Engineering a minibinder against a PIN family protein

A tryptophan, with its broad two-ring side chain, sits in a helix near the C-terminus of the target, one turn from a second tryptophan. The target is a putative toxin-antitoxin system toxin component of the PIN family, from Candidatus Uhrbacteria, and the binder is a four-helix protein of 68 residues. All structures and changes in binding described here are computed, not measured in a laboratory.

Target sequence: MITAVIDTNVLIDATADLSGYAHQVIALVVEGNVKAVASRRIEDEYRALIAKAADKRARQELDEFFDMVARVRTHERAEARSKDREDQKFLDCASTAGADFIITNDHHLLDLGASGTTKIITPEEFISLSHAAQDPEGKSAWASWVKEIFGK

Starting binder: SLEEALAQFFSPADQEALFEVRDYYRQLEREGKSDEEIAAALEKSPGKLNSPLQIKALEWQREKRAAQ

Structure prediction before any mutation:
């Protein structure tokens, strides 16, 4: 299962636009198709956002997301450094969990591109890759990629 | 090098799983399987082999094409 760290700004965007890619990411977590991981510091930000949600529907949706989040006790520091000190918790959590992705709209994180083997991408990019991987042509692209990389 | 490129995208555990895919692919080629038969076999590979590897492989392909 894909493991991701979800930036708090993705939750904000998800509740603001139910048809947006951020909302689609949250839906994948609630459905159990993506494993979201968070440290205590990240969970505290999620709780603060939920407490401020004025809309009952938004609060319920964020609660469903939060119930699916797996707690990670941070014990590793990522080598990558964000210019924004508040972003470092996402990098450290991803390093500790061995996360496949950090999903964010923050350009400070996105400018890094990666932290170790954790890729830093937007909700739109993640949804596009997820759809391509499940598409029958996406499965053909997998076999073509394997042939391209390992073929004679 | 290919090893250096793979290390940028894939963890050591992912690389180990990917090399199992490589070995399986090369075995199927040696057996004379068609591209269609090989594609079907790769979809049926055991374990969690395909989901995170497929997504990362597609990202690799998109990055390489965008850099053209």
């Amino acid at each position: 299962m894909i493991t991701a760290v979800i930036d708090t700004n993705v939750l904000i965007d998800a509740t603001a636009d139910l048809s947006g890619y951020a909302h689609q990411v949250i839906a994948l977590v609630v459905e159990g198709n993506v494993k979201a991981v968070a440290s205590r510091r990240i969970e505290d930000e999620y709780r603060a956002l939920i407490a401020k949600a004025a809309d009952k529907r938004a609060r319920q949706e964020l609660d469903e997301f939060f119930d699916m989040v797996a707690r990670v006790r941070t014990h590793e520091r990522a080598e990558a450094r964000s210019k924004d000190r508040e972003d470092q918790k996402f990098l450290d959590c991803a390093s500790t969990a061995g996360a496949d992705f950090i999903i964010t709209n923050d350009h400070h994180l996105l400018d890094l591109g990666a932290s170790g083997t954790t890729k830093i991408i937007t909700p739109e990019e993640f949804i596009s890759l997820s759809h391509a991987a499940q598409d029958p042509e996406g499965k053909s692209a997998w076999a073509s990629w394997v042939k391209e990389i390992f073929g004679k | 090098s290919l090893e250096e490129a793979l290390a940028q995208f894939f963890s050591p555990a992912d690389q180990e799983a990917l090399f199992e895919v490589r070995d399986y692919y090369r075995q199927l080629e040696r057996e004379g399987k068609s591209d269609e038969e090989i594609a079907a076999a790769l979809e049926k590979s055991p374990g969690k082999l395909n989901s995170p590897l497929q997504i990362k492989a597609l990202e690799w392909q998109r990055e390489k094409r965008a850099a053209q």

The tryptophans are target W142 and W145, and their helix continues through V146, K147, I149 and F150. Helix 4 of the binder lies against both rings and reaches across to target I2, F101, K119, L129 and A133. Each variant is made from the working design, meaning the best design so far, and is compared with it. Mutations are always in the binder, and any residue numbered above 68 belongs to the target.

1. The first variant is Y25→F/I55→L. Y25, in helix 2, rests against target V146, K147, F150 and G151, while I55, in helix 4, meets target I2, F101, L129 and A133. The variant scores below the starting design. It has no reliable modelled position on the target, so the loss cannot be traced to either of these conservative changes.

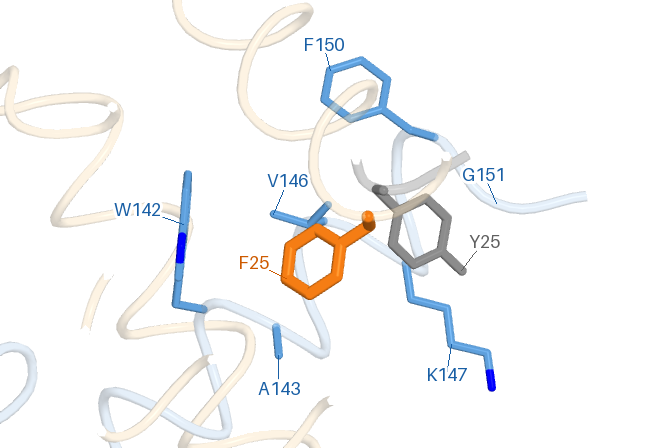
Y25→F is laid onto the earlier design's pose near target V146, K147 and F150, with the old side chain gray, the new one orange and target residues blue. Only one of the repeated predictions is pictured each time, with dashes for its possible hydrogen bonds; the text follows the consensus of the predictions, so the two can differ.

2. K48→P/A57→I changes a loop lysine with no stable target contact and a helix 4 alanine that lies against W142 and W145. Predicted affinity decreases, and the arrangement of the complex becomes uncertain. Branched isoleucine may be too bulky beside the tryptophans, although its effect is not separated from that of the proline.

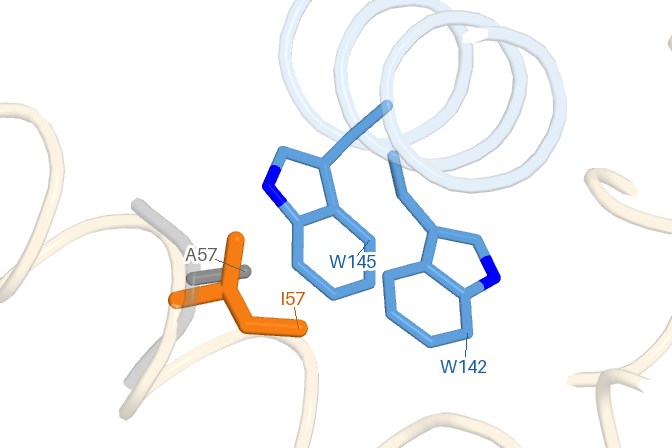
A57→I is shown with target W142 and W145.

3. In A7→P/P52→L/I55→F/E59→D, the original A7 grazes target T117, and P52 grazes target I2 and D100. I55 occupies the hydrophobic patch around F101, and E59 touches L129 and forms a salt bridge with K119. The result is a predicted loss, with no dependable binding geometry. Proline could disrupt helix 1, or phenylalanine could crowd the patch.

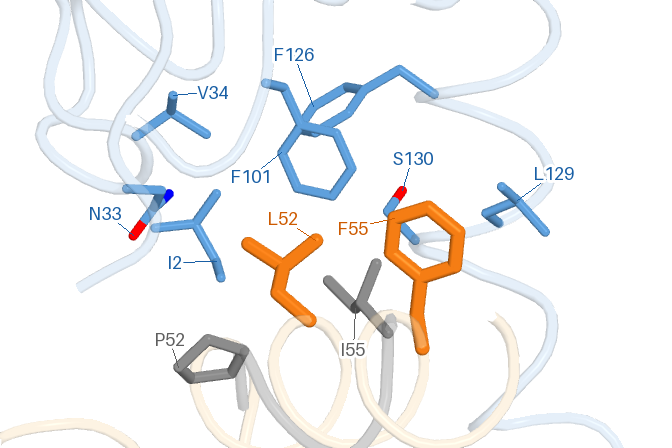
I55→F and P52→L appear with target I2, N33, F101, F126 and L129.

4. The next variant is F10→Y/R26→K/L53→M/E59→S. Loop residue F10 contacts W145, R26 hydrogen bonds to the backbone of F150, L53 leans on W142, and E59 meets K119 and L129. It scores below the working design and cannot be placed with confidence. Several parts of the interface change at once, leaving the cause open.

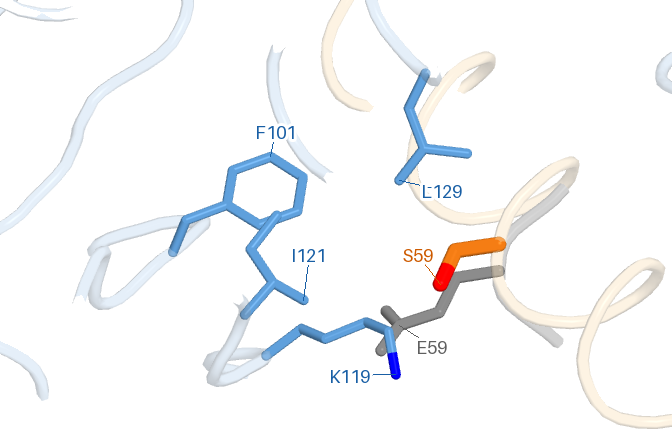
E59→S is shown among target F101, K119, I121 and L129.

5. L42→W/E43→D/K48→R/W60→R alters helix 3, where L42 touches A143 and V146 and E43 touches K139. K48 has no steady partner, and W60 in helix 4 covers W145 and I149. Predicted affinity falls, and no clear binding mode emerges. Extra bulk at 42 and a charge against the nonpolar surface at 60 are both plausible causes.

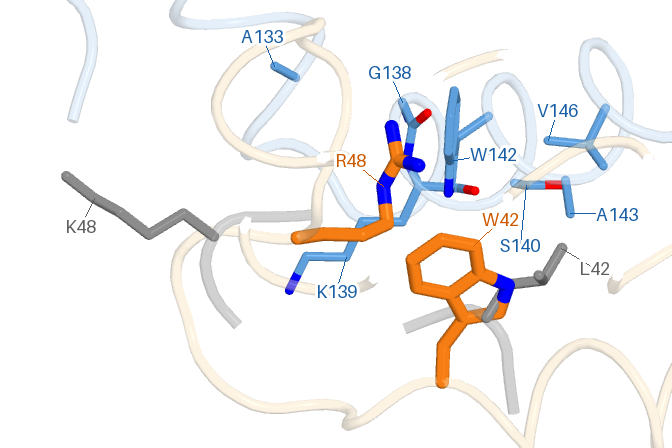
L42→W and K48→R are laid onto the earlier design's pose near target A133, W142, A143 and V146.

6. L58→R replaces a helix 4 leucine that sits against target A132 and A133. This single mutation brings a predicted loss. The modelled complex is too uncertain to give new contacts, but alanine side chains offer only methyl groups, which probably suit leucine better than a long, charged arginine.

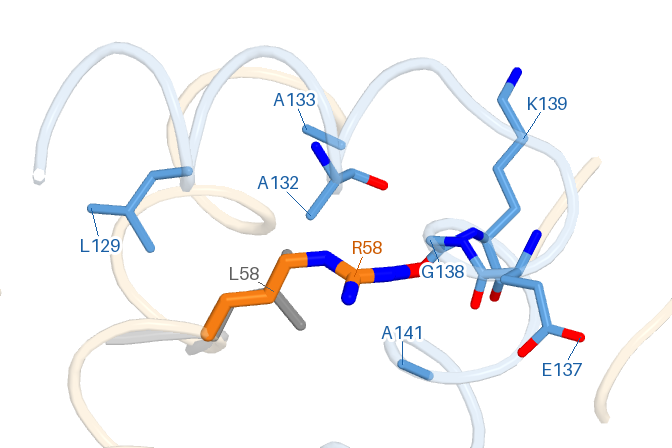
L58→R is shown near target L129, A132, A133 and E137.

7. R22→Q/Y25→M/L53→F/Q61→M acts along the target's last helix. R22 and Y25 both contact F150, L53 contacts W142, and Q61 contacts W145. The variant scores below the working design, without a trustworthy placement. Losing the broad ring of Y25 may matter, but the other mutations could contribute as much.

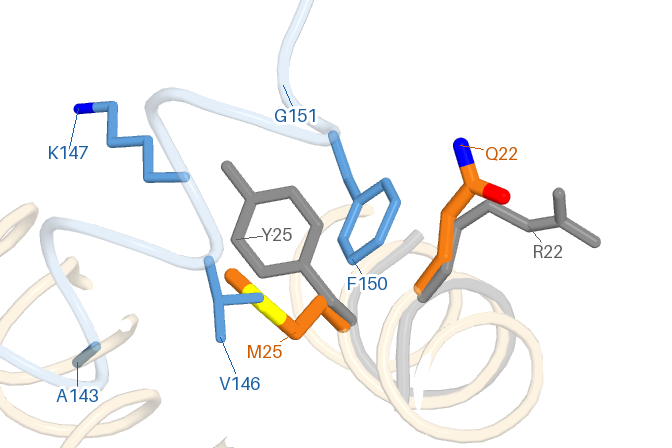
Y25→M and R22→Q are laid onto the earlier design's pose beside target V146, K147, F150 and G151.

8. L42→F/I55→K changes the leucine against target A143 and V146 and the isoleucine against target I2, F101, L129 and A133. Predicted affinity decreases, and the binder's position is unresolved. Burying a lysine among nonpolar side chains is likely to be costly, and a ring at 42 may also fit poorly.

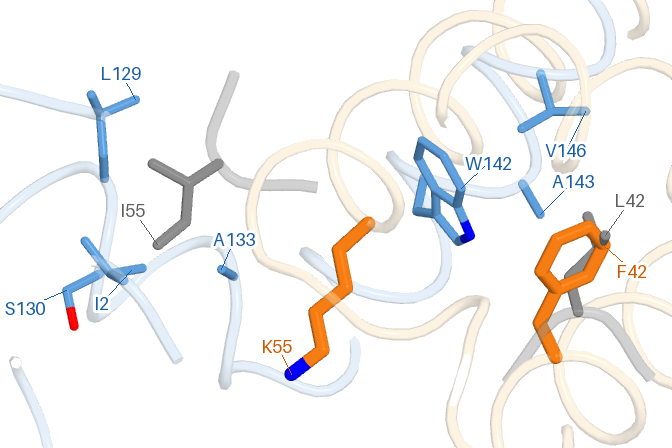
I55→K and L42→F are laid onto the earlier design's pose with target I2, L129, A133, A143 and V146.

9. E3→D/A39→N/K48→P/I55→L combines another change at the F101 patch with more peripheral ones. E3 and K48 have no lasting target contacts, and A39 in helix 3 only brushes A143. The variant scores above the starting design and becomes the working design, with all four mutations carried forward. N39 hydrogen bonds to K147, which loses its salt bridge to binder D35 and gains contact with binder L42. L55 meets target I2, F101 and F126, D3 and P48 have no steady partners, and binder E59 loses its packing against K119 and L129. The new hydrogen bond or the fit of the leucine may explain the gain. K48→P and I55→L both appear in earlier losing variants, so a combined loss does not condemn each of its parts.

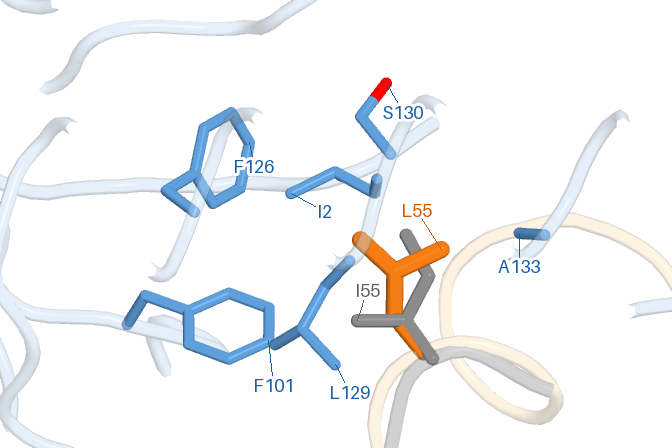
I55→L is shown among target I2, F101, F126, L129 and A133.

10. In L18→M/I38→R/E43→D/Q54→M, the original L18 lies against W145 and F150, I38 skims K147, and E43 touches K139 and S140. Q54, in helix 4, contacts A133 and W142 and hydrogen bonds to the A133 backbone. A large predicted loss follows. With no reliable model of the complex, contacts cannot identify the cause.

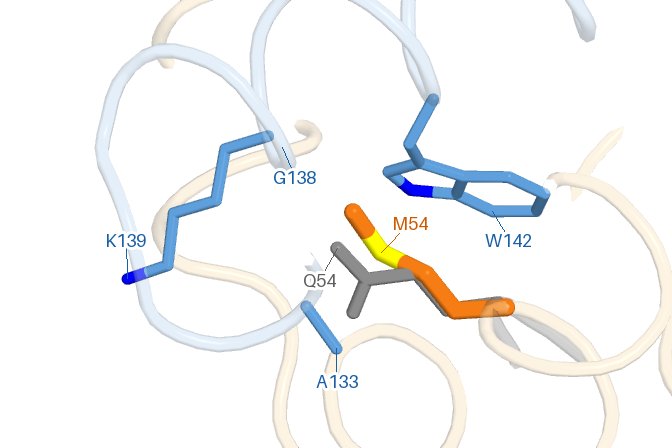
Q54→M appears with target A133, G138, K139 and W142.

11. A57→F/L58→G changes neighbours in helix 4, the first facing W142 and W145 and the second A132 and A133. The variant scores far below the working design and finds no convincing binding mode. Phenylalanine may collide with the tryptophans, while glycine removes a nonpolar side chain and tends to destabilize helices.

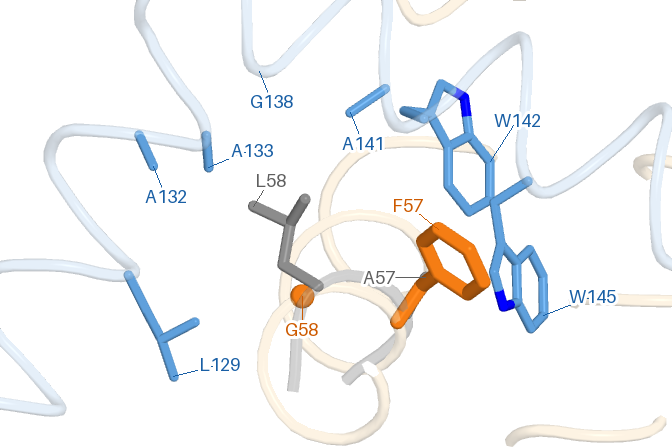
A57→F and L58→G are laid onto the earlier design's pose near target A132, A133, W142 and W145.

12. Q54→M is now made alone, replacing the glutamine that touches W142 and hydrogen bonds to the backbone of A133. Predicted affinity increases, and M54 joins the working design. Methionine gives up the hydrogen bond but stays against A133 and W142 and adds K139, while binder E59 regains contact with L129. A flexible nonpolar chain apparently suits this space better than an amide. The loss in variant 10 therefore probably comes from its other mutations or from their combination.

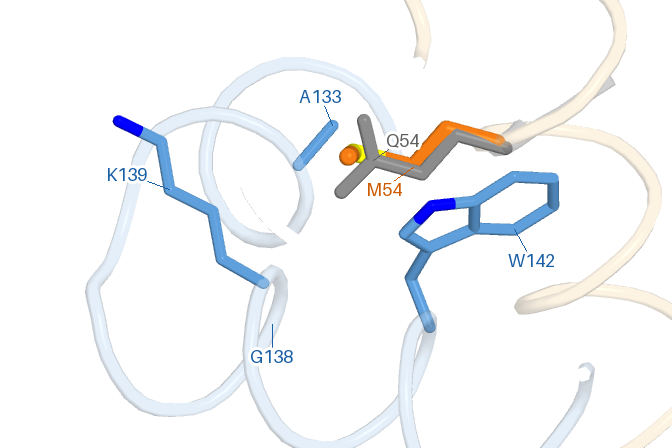
Q54→M is shown beside target A133, K139 and W142.

13. S51→P alters the loop just before helix 4, where the serine makes only glancing contact with target I2. Predicted affinity drops sharply, and the binder can no longer be placed reliably. So slight a contact does not explain the result. Proline restricts the backbone and, directly before binder P52, may distort the entry into the helix.

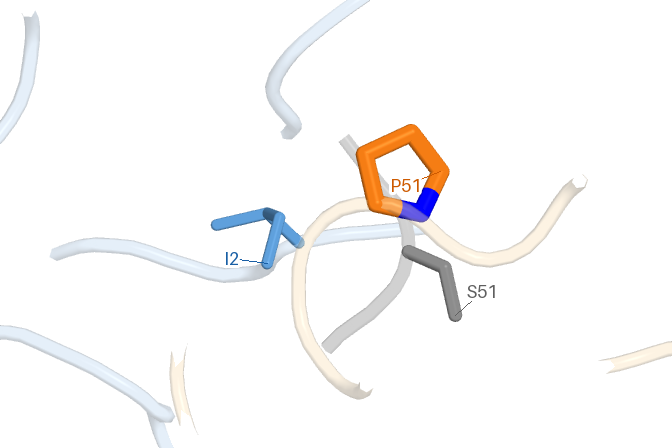
S51→P is laid onto the earlier design's pose next to target I2.

14. In Q8→V/S11→T/S45→A/P52→R, the first three residues touch the target lightly: Q8 at G116, T117 and K119, S11 at T117, and S45 at W142. P52 rests on target M1 and I2. The variant scores below the working design. R52 forms a salt bridge with D100 and T11 settles against T117, but A45 has no steady contact. Elsewhere, binder L55 parts from F126, K56 loses its packing against D100, and K64 loses a salt bridge to E148. The added contacts seem not to repay those disturbed.

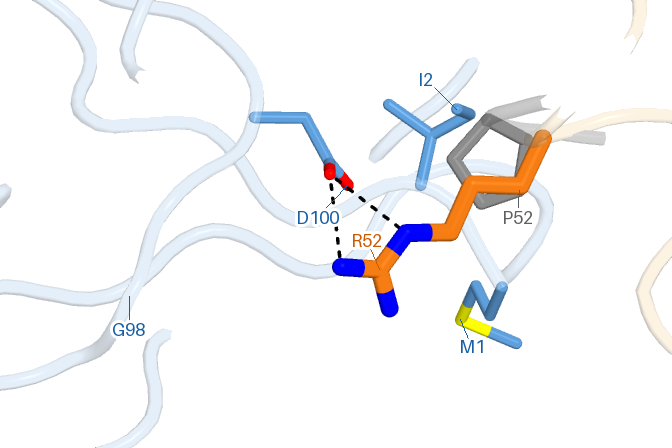
P52→R is shown with target M1, I2, G98 and D100.

15. L42→V shortens a helix 3 side chain that reaches A143, V146 and K147. The outcome is a predicted loss. Valine keeps the backbone hydrogen bond to W142 and touches W142, A143 and V146, but not K147. That lysine trades its hydrogen bond with binder N39 for a salt bridge with binder D35, and binder Y25 loses contact with F150. Leucine's length and shape probably fit best here, consistent with the losses in variants carrying larger rings at 42.

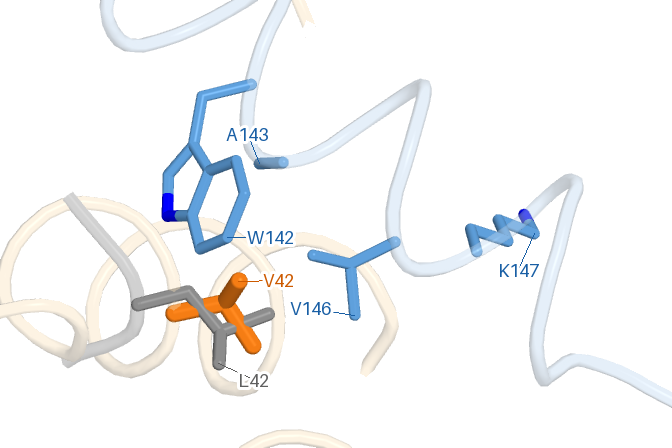
L42→V appears with target W142, A143, V146 and K147.

16. S51→P/A57→I pairs the loop serine near target I2 with the alanine against W142 and W145. It scores far below the working design, with no well-defined complex. Because S51→P alone causes a large predicted loss, this variant says little about isoleucine at 57.

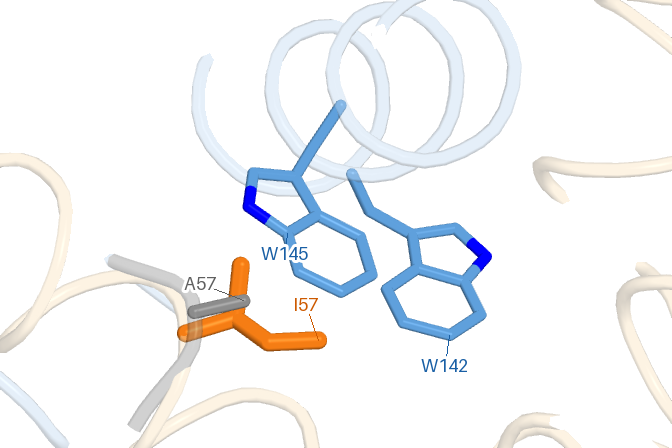
A57→I is shown beside target W142 and W145.

17. Q27→R/E59→L changes a helix 2 glutamine with no stable target contact and the helix 4 glutamate, which now rests against L129. The predicted gain is large, and both mutations enter the working design. L59 contacts K119 as well as L129, and nearby binder R62 gains packing and a hydrogen bond with S128. Leucine plausibly matches the nonpolar surface formed by L129 and the hydrocarbon stem of K119. R27 has no steady partner, so L59 is the likelier cause, although no variant isolates it.

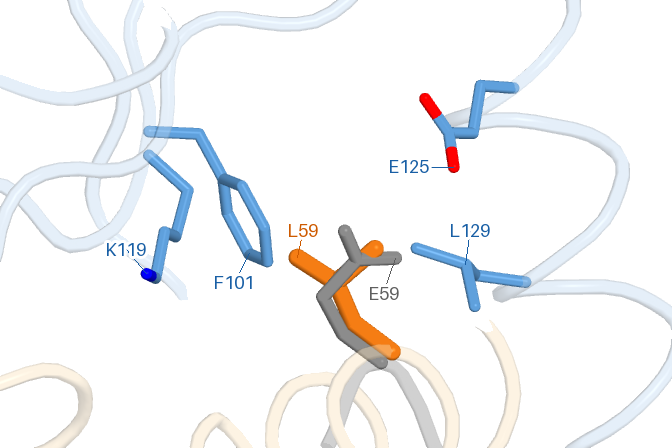
E59→L is shown among target F101, K119, E125 and L129.

18. N50→D replaces a loop asparagine in faint contact with target M1, I2 and N33. The variant scores above the working design and takes its place. D50 makes a backbone-to-backbone hydrogen bond with target M1. In the same loop, S45 gains a backbone hydrogen bond to W142 and P48 meets A133 and Q134, while binder M54 loses K139. Since the new bond at 50 uses main-chain atoms, aspartate probably acts indirectly, by favoring a loop shape that lies closer to the target.

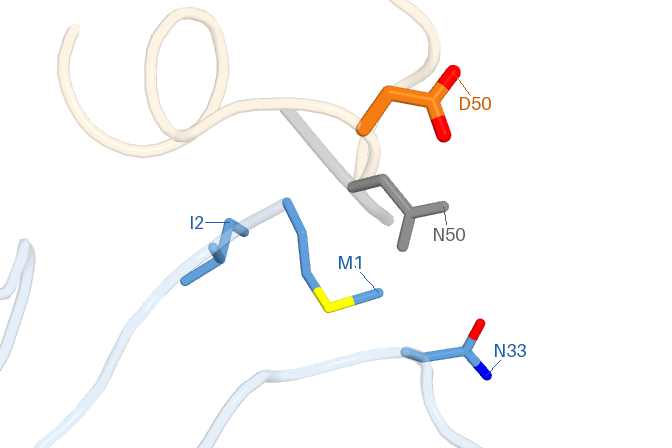
N50→D appears with target M1, I2 and N33.

19. The variant F10→L/M54→L/L55→I/R62→N changes four interface residues. F10 touches W145, M54 touches A133 and W142, L55 meets target I2, F101, F126, L129 and S130, and R62 lies along L129 and hydrogen bonds to S128. Predicted affinity decreases greatly. L10 leaves W145, I55 misses F126, and N62 only brushes L129, whereas L54 keeps the same partners. Binder K56 gains a salt bridge with D100 but loses its hydrogen bond to the T117 backbone. The shorter reach at 10 and 62 may account for much of the loss, though the effects are not separated.

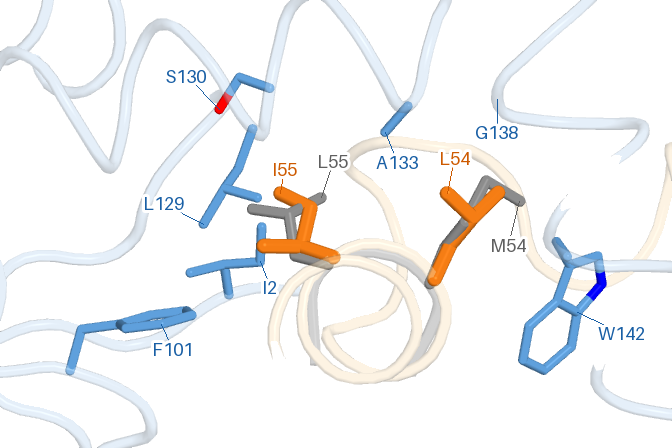
L55→I and M54→L are shown with target I2, F101, L129, A133 and W142.

The best design overall is variant 18, which scores far above the start and has a confidently predicted interface. It carries E3→D/Q27→R/A39→N/K48→P/N50→D/Q54→M/I55→L/E59→L.

Final binder: SLDEALAQFFSPADQEALFEVRDYYRRLEREGKSDEEINAALEKSPGPLDSPLMLKALLWQREKRAAQ

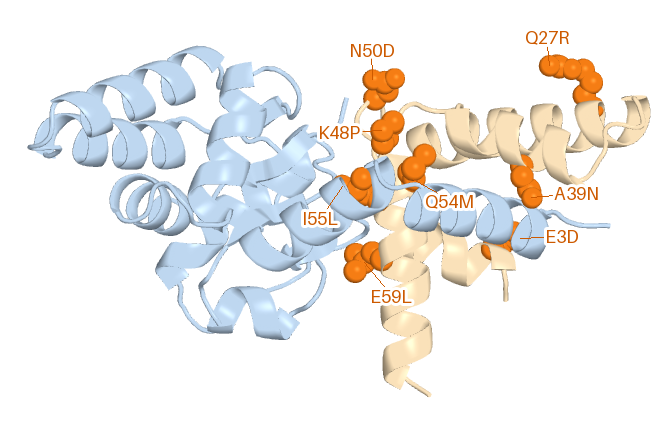
The whole final complex is shown with the target pale blue, the binder pale orange and the side chains that differ from the start as orange spheres.

The predictions favor a binder that covers two largely nonpolar surfaces of this target. On the first, the tryptophan helix, binder L53, M54 and A57 meet W142, and F10, L18, A57 and W60 meet W145, with Y25 and L42 covering V146 and K147. Single mutations support methionine over glutamine at 54 and leucine over valine at 42. Combined variants suggest, less firmly, keeping a small residue at 57 and aromatic rings at 10, 25 and 60.

On the second surface, around target F101, F126, L129 and A133, the predictions favor leucines at binder positions 55, 58 and 59, with the most direct evidence at 58. Polar groups fit at the margins, where binder N39 bonds to K147, R62 to S128 and K56 to the T117 backbone, and aspartate is preferred to asparagine at loop position 50. The clearest things to avoid are proline at 51 and arginine at 58. Large rings at 42 or 57 and positive charges at 55 or 60 also accompany predicted losses, though only in combination with other mutations.